# Mutating a minibinder against an Actinomycetes HEAT repeat protein

The target is a HEAT repeat protein from Actinomycetes, possibly a single domain of it.

Target sequence: MADDPDARVRIAAFHALSCDRCKSDSCAPGPDRVLEPALHHLSSDPDPQVRLRAAELVGKFAHSDARAVAALKASHTKDPSPAVRKKAGWYAPGGTIYERTAPPAP

Starting binder: DDWMKDYKDASDLDILLYMIYVILKQLMNIIAALIAASGNSSVLRKIYNKVEKLYDAVQDILVDRLAEHDKKKKKKAQ

A model of the two together, with the target as the first chain:
């Protein structure tokens, strides 16, 4: 195994290292450079601690990207970990953090 | 991450918990960077795990308190 066995550190390092914004415009830091890896880890990582960190990162996009909302709702309902379900619920629409970080009403 | 938009209604305890939460969040980021820089130090990983457990616990307490405040606010508005 070449990777760090502590999955929580993997997601933090992935965020810090893989979010190294590309020097070219074609690699500009859009949702796909940050959000796509986070969505993958939230839905697919076997370690609930990695999914907890992924939920926090996905939550940053909940007011701007429908994929983030869909993933948080799915995790809130279906994740086998009670802690991940609770945290995903905070960041999903109607959740405590979601409502408190909502942009101003139009 | 401006969870504490309305500081006028926040108790001293809520403010303290938020400050501790922010400190622990920054400490996790620093330790993760040090793990990467140190070639994956096992000591630093153990420290990260302990800080992460405390971070999750503090965050859970704080968010539960904020949720209760929000619930009471809705009841008063009826």
């Amino acid at each position: 195994m070449a990777d760090d066995p502590d999955a929580r550190v993997r997601i933090a390092a992935f965020h810090a290292l893989s979010c190294d914004r590309c020097k070219s415009d074609s690699c500009a830091p859009g949702p796909d450079r940050v959000l796509e890896p986070a969505l993958h880890h939230l839905s697919s990582d076997p370690d609930p601690q990695v999914r907890l960190r992924a939920a926090e990162l996905v939550g940053k996009f909940a007011h701007s990207d429908a994929r983030a909302v869909a993933a948080l709702k799915a995790s809130h309902t279906k994740d086998p970990s009670p802690a991940v379900r609770k945290k995903a619920g905070w960041y999903a629409p109607g959740g405590t953090i979601y409502e408190r970080t909502a942009p101003p009403a139009p | 991450d401006d969870w504490m938009k309305d500081y006028k209604d926040a108790s001293d305890l809520d403010i303290l918990l938020y400050m501790i939460y922010v400190i622990l969040k920054q400490l996790m980021n620093i330790i993760a960077a040090l793990i990467a820089a140190s070639g994956n130090s096992s000591v630093l990983r153990k420290i990260y795990n302990k800080v992460e457990k405390l971070y999750d616990a503090v965050q859970d307490i704080l968010v539960d308190r904020l949720a209760e405040h929000d619930k009471k606010k809705k009841k008063k508005a009826q």

All structures and binding effects described here were computed, not measured.

## Trial 1: A10→Y and A33→I

Together, A10→Y and A33→I were predicted to tighten binding. Neither alanine had made steady contact. The longer loop residue Y10 hydrogen-bonded to target R100, while I33, in the binder's first helix, grazed target A16. Either could have helped, and both were carried forward.

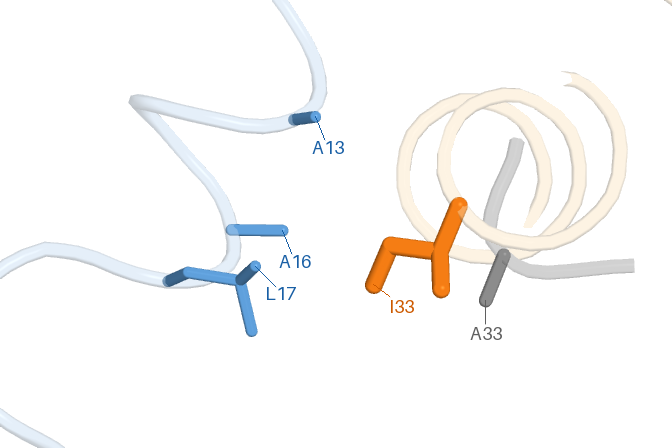
A33→I near target A13, A16 and L17, with the old side chain gray, the new one orange and target residues blue. These views use one predicted model apiece and draw its polar contacts as dashes; only those that persist from model to model count as bonds in the text.

## Trial 2: W3→I and L66→E

With W3→I and L66→E, computed binding fell sharply. The loop tryptophan had rested against target I97 and made a backbone hydrogen bond to target R100; the smaller isoleucine did neither. E66, in the binder's second helix, gained a salt bridge to that arginine, apparently too little to compensate. Both mutations were discarded.

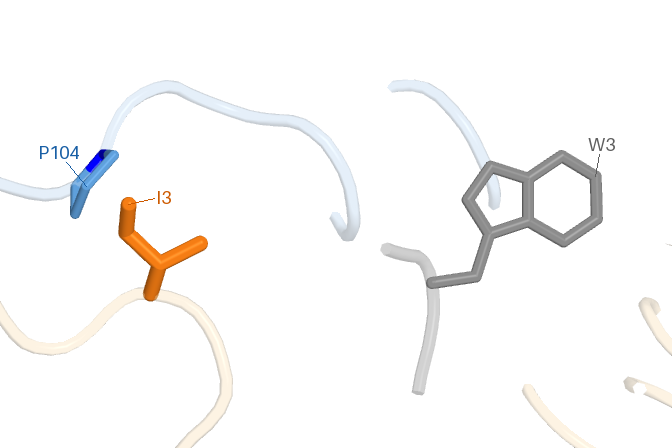
W3→I near target P104, with the old binder overlaid on the new pose.

## Trial 3: Y10→H, N29→T and N40→I

Y10→H, N29→T and N40→I were predicted to be neutral together and were not kept. H10 preserved the hydrogen bond to target R100, and T29, like the asparagine, lay against target A16. Nonpolar I40 lost a loop hydrogen bond to target D6, perhaps offset by binder R45 forming a salt bridge there.

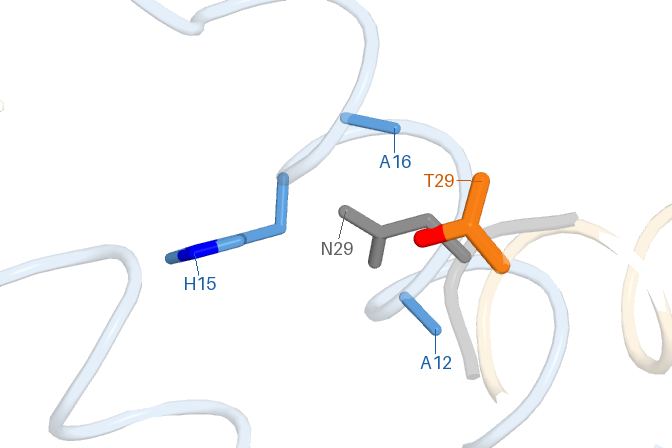
N29→T beside target A12, H15 and A16.

## Trial 4: I33→Y and Q59→R

The design carrying I33→Y and Q59→R was expected to be a weaker binder and was dropped. Y33 made no steady contact. In the second helix, Q59 had hydrogen-bonded to both target E56 and K87. Arginine paired with the glutamate and hydrogen-bonded to target Y91, but brought positive charge near target R53. The pose shifted, and binder D56 lost its salt bridge to target K87.

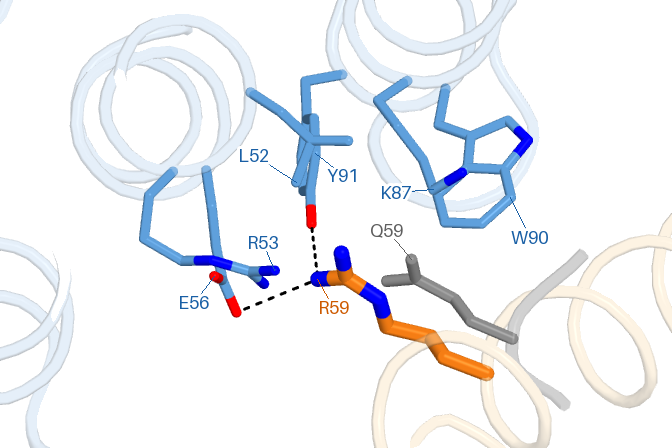
Q59→R among target L52, R53, E56, K87, W90 and Y91.

## Trial 5: I33→F and L66→I

I33→F with L66→I was predicted to be strongly deleterious. F33 lost the light contact with target A16, while I66 still met target R100 and added T96. Elsewhere, binder V63 left target I97, and binder Q59 lost its bond to target E56. These modest changes hardly explain so large a drop. Neither mutation was retained.

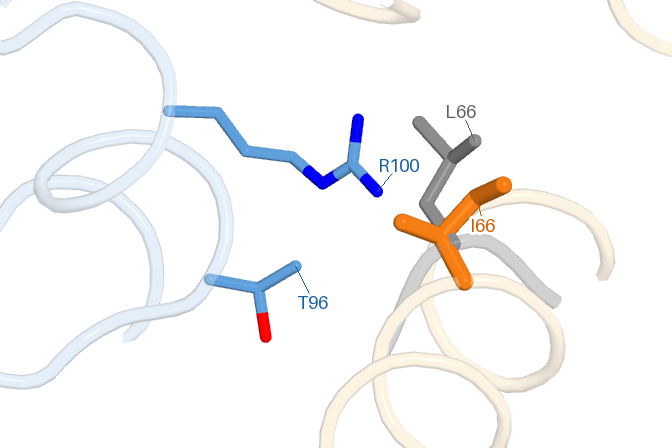
L66→I next to target T96 and R100.

## Trial 6: N40→G and S42→K

Computed binding was essentially unchanged by N40→G and S42→K, so the best design so far stood. Glycine gave up the hydrogen bond to target D6, and binder R45 again formed a salt bridge there. Neither serine nor lysine at position 42 steadily touched the target.

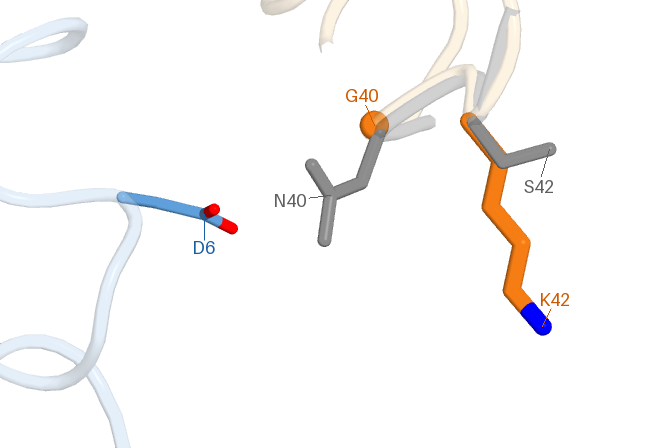
N40→G and S42→K, shown with target D6.

## Trial 7: D64→E and L66→M

D64→E and L66→M, both in the second helix, were jointly expected to hurt and were rejected. M66 kept leucine's contact with target R100, but E64 lost aspartate's salt bridge to target K86. The charge was the same, suggesting that side-chain length matters for this pairing.

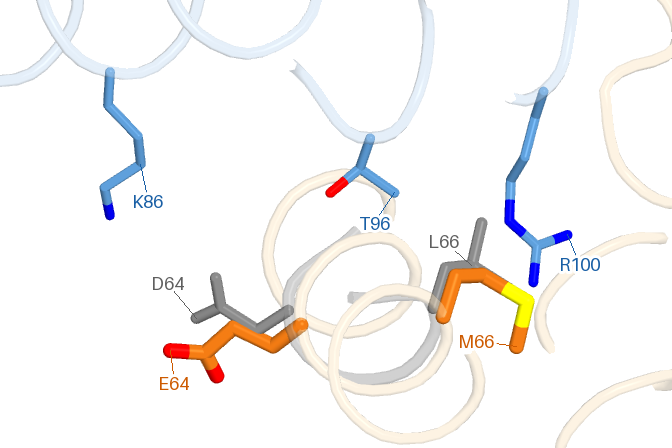
L66→M and D64→E with target K86, T96 and R100.

## Trial 8: D2→N, N29→H and D60→S

The combination of D2→N, N29→H and D60→S was predicted to bind about as tightly as the best design so far and was set aside. Position 2 still only brushed target R100. The H29 ring added contact with target H15. S60 traded a salt bridge to target K86 for a hydrogen bond and touched target W90. Gains and losses may have cancelled.

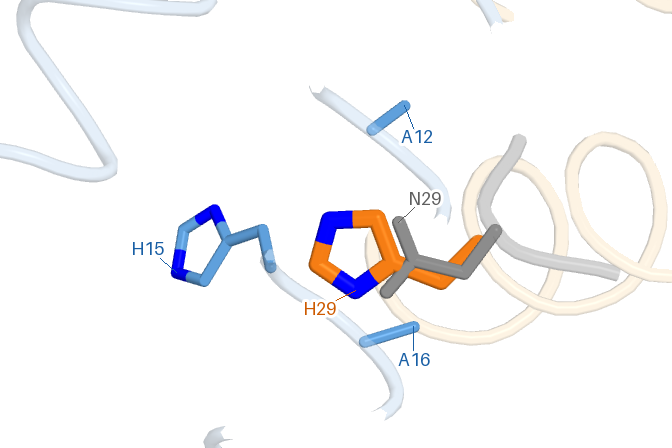
N29→H near target A12, H15 and A16.

## Trial 9: Y48→F, D60→W and L66→I

Y48→F, D60→W and L66→I gave a much weaker predicted binder and were abandoned. In the second helix, the ring at 48 moved from target A12 to V9, and I66 stayed against target R100. W60 lay against target A83 and K86 but, unlike aspartate or serine, offered the lysine no polar bond. That may have been costly, although L66→I had also featured in an earlier steep decline.

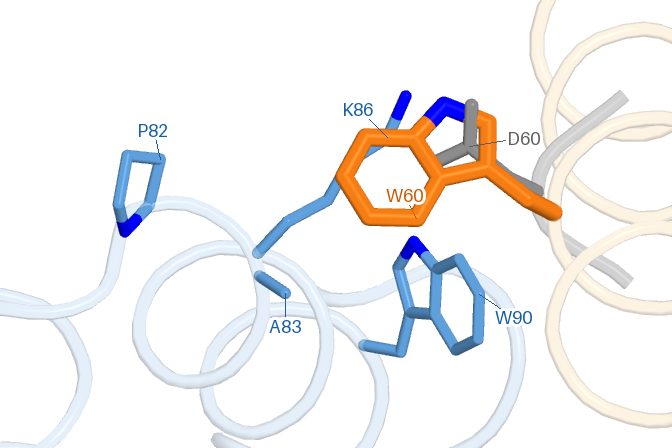
D60→W among target P82, A83, K86 and W90.

## Trial 10: W3→F and A36→Q

W3→F and A36→Q left computed binding about level and were not adopted. Unlike isoleucine, F3 preserved both the contact with target I97 and the backbone hydrogen bond to target R100, suggesting that an aromatic ring seats this loop. Q36, in the first helix, only skimmed target R10 and A13.

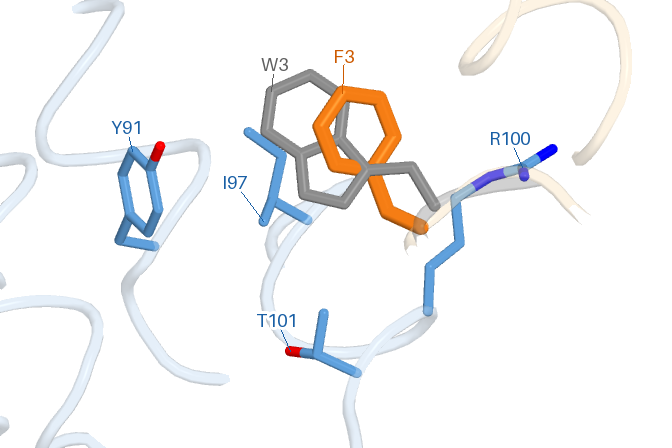
W3→F with target Y91, I97, R100 and T101.

## Trial 11: D56→G and V63→F

After D56→G and V63→F, the design was predicted to bind far more weakly. Glycine erased aspartate's salt bridges to target R53 and K87, probably outweighing any relief of repulsion from target E56; it also tends to destabilize helices. Bulkier F63 still met target W90 and I97 but lost T96. Neither mutation survived.

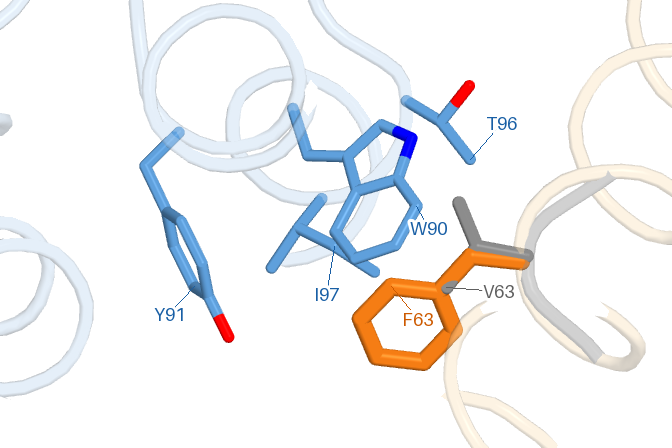
V63→F beside target W90, Y91, T96 and I97.

## Trial 12: N29→H, A36→I and S42→K

With N29→H, A36→I and S42→K, computed binding went up. H29 lay across target A12, H15 and A16, where asparagine had reached only A16. I36 lightly touched target P5, R10 and A13, while K42 made no steady contact. Binder A32 and I33 also settled against target A13. A closer fit of the first helix plausibly helped, though no single mutation was isolated. All three joined the best design so far.

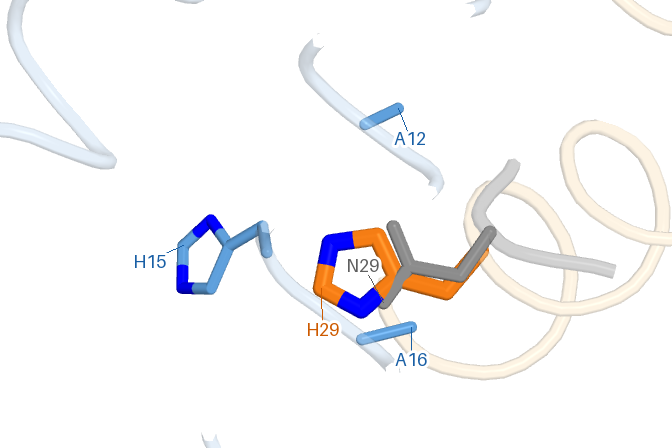
N29→H alongside target A12, H15 and A16.

## Trial 13: Y10→F and I33→T

Y10→F plus I33→T was predicted to be deleterious and was not kept. Lacking a hydroxyl, F10 touched target R100 without hydrogen-bonding to it. I33 had nestled against target A13 and L17, which the smaller, more polar threonine only grazed. Either loss could explain the decline.

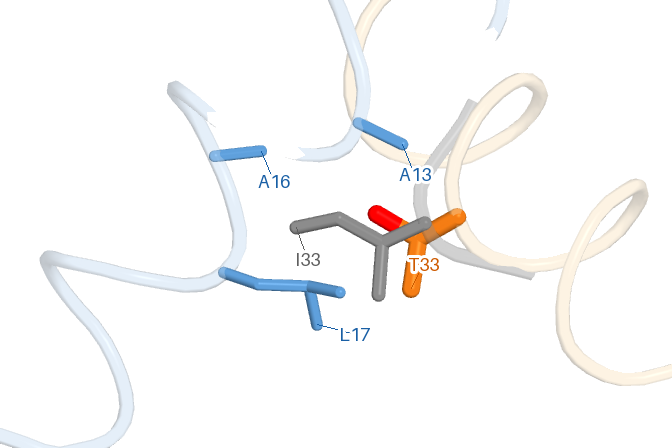
I33→T facing target A13, A16 and L17.

## Trial 14: Y10→E, Y55→R and A67→I

Y10→E, Y55→R and A67→I were together expected to hurt considerably and were discarded. Despite its complementary charge, E10 failed to engage target R100. In the second helix, Y55 had leaned on and hydrogen-bonded to target E56. Arginine made a salt bridge instead, but sat near target R53 and K87, which probably repelled it. I67 made firmer contact with target T96.

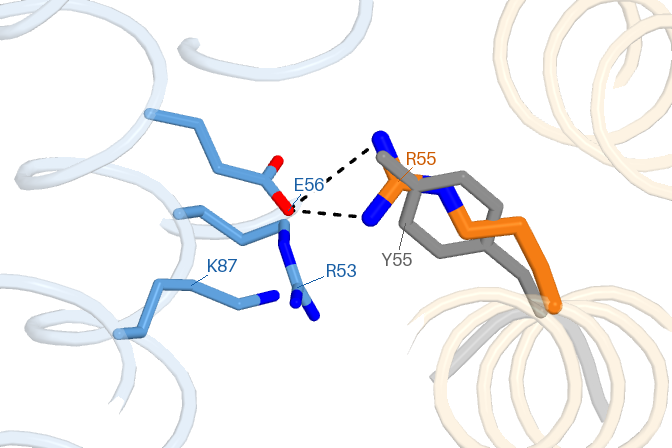
Y55→R among target R53, E56 and K87.

## Trial 15: H29→N, Y48→H and E68→A

Computed binding went down with H29→N, Y48→H and E68→A, and all were dropped. N29 hydrogen-bonded to target H15 but lacked histidine's broad contact. H48 hydrogen-bonded to target R8, leaving the V9 and A12 surface that tyrosine had covered. Position 68 made no steady contact either way. The new polar bonds apparently could not replace the lost nonpolar packing.

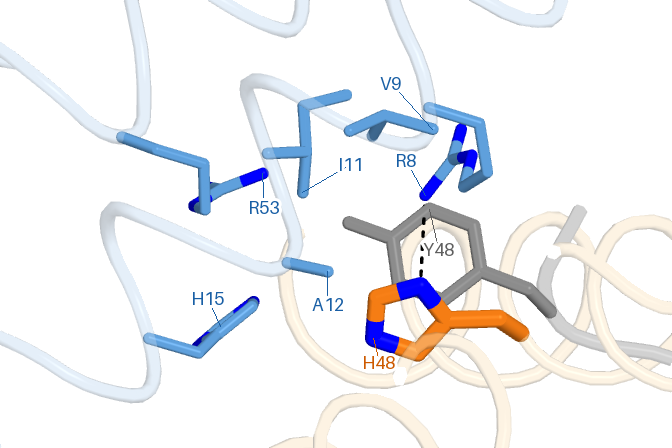
Y48→H with target R8, V9, I11, A12, H15 and R53.

## Trial 16: I35→V and Q59→Y

I35→V and Q59→Y yielded a far weaker expected binder and were rejected. V35, in the first helix, still touched target V9. Y59 lay against target K87, W90 and I97 and hydrogen-bonded to Y91, but forfeited glutamine's bonds to target E56 and K87. As with arginine, a larger residue may have fitted this polar site poorly.

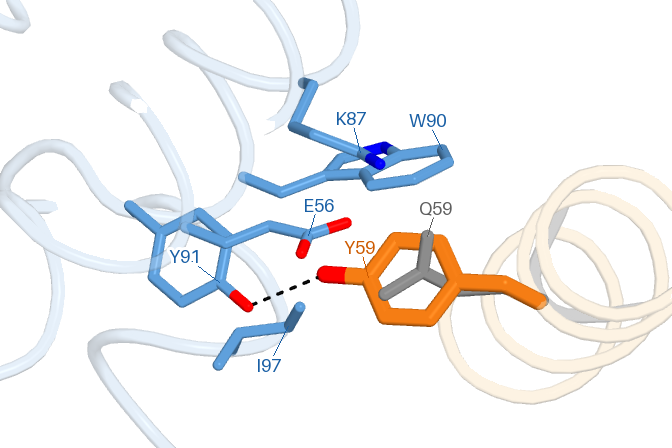
Q59→Y among target E56, K87, W90, Y91 and I97.

## The resulting design

The overall best came from trial 12 and carried A10→Y, N29→H, A33→I, A36→I and S42→K. It was predicted to bind much more tightly than the starting binder, with a confidently modelled interface.

Final binder: DDWMKDYKDYSDLDILLYMIYVILKQLMHIIAILIIASGNSKVLRKIYNKVEKLYDAVQDILVDRLAEHDKKKKKKAQ

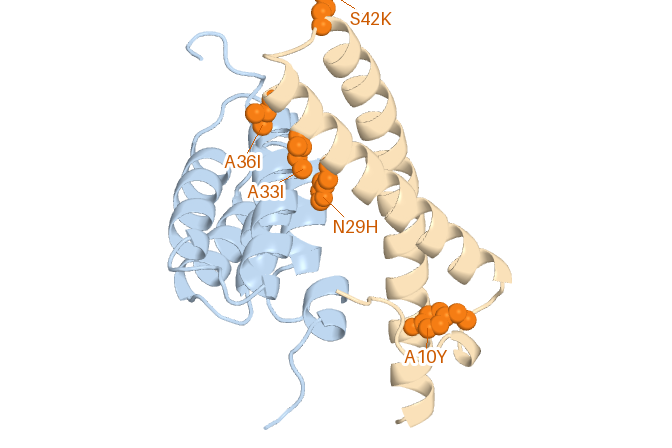
The final complex, with the target pale blue, the binder pale orange and side chains differing from the start as orange spheres.

## What this target wants from a binder

Mutations always came in groups, so individual preferences are inferences. The predictions favored covering the target's V9, A12, A13, H15, A16 and L17 surface with binder H29, small A32, aliphatic I33 and I35, and aromatic Y48.

Along the binder's second helix, they favored acids facing the target's basic residues: E52 with R8 and R53, D56 with R53 and K87, D60 and D64 with K86, and D70 with R100. Between these, neutral binder Y55 and Q59 hydrogen-bonded to target E56, and compact V63 fitted against target W90, T96 and I97.

Around target R100, the predictions favored an aromatic residue at binder position 3, a hydrogen-bonding ring at 10 and leucine at 66. Binder positions 40 and 42 appeared tolerant. The predictions argued against arginine at 55 or 59, large rings at 33, 59, 60 or 63, and losing the aspartates at 56 or 64.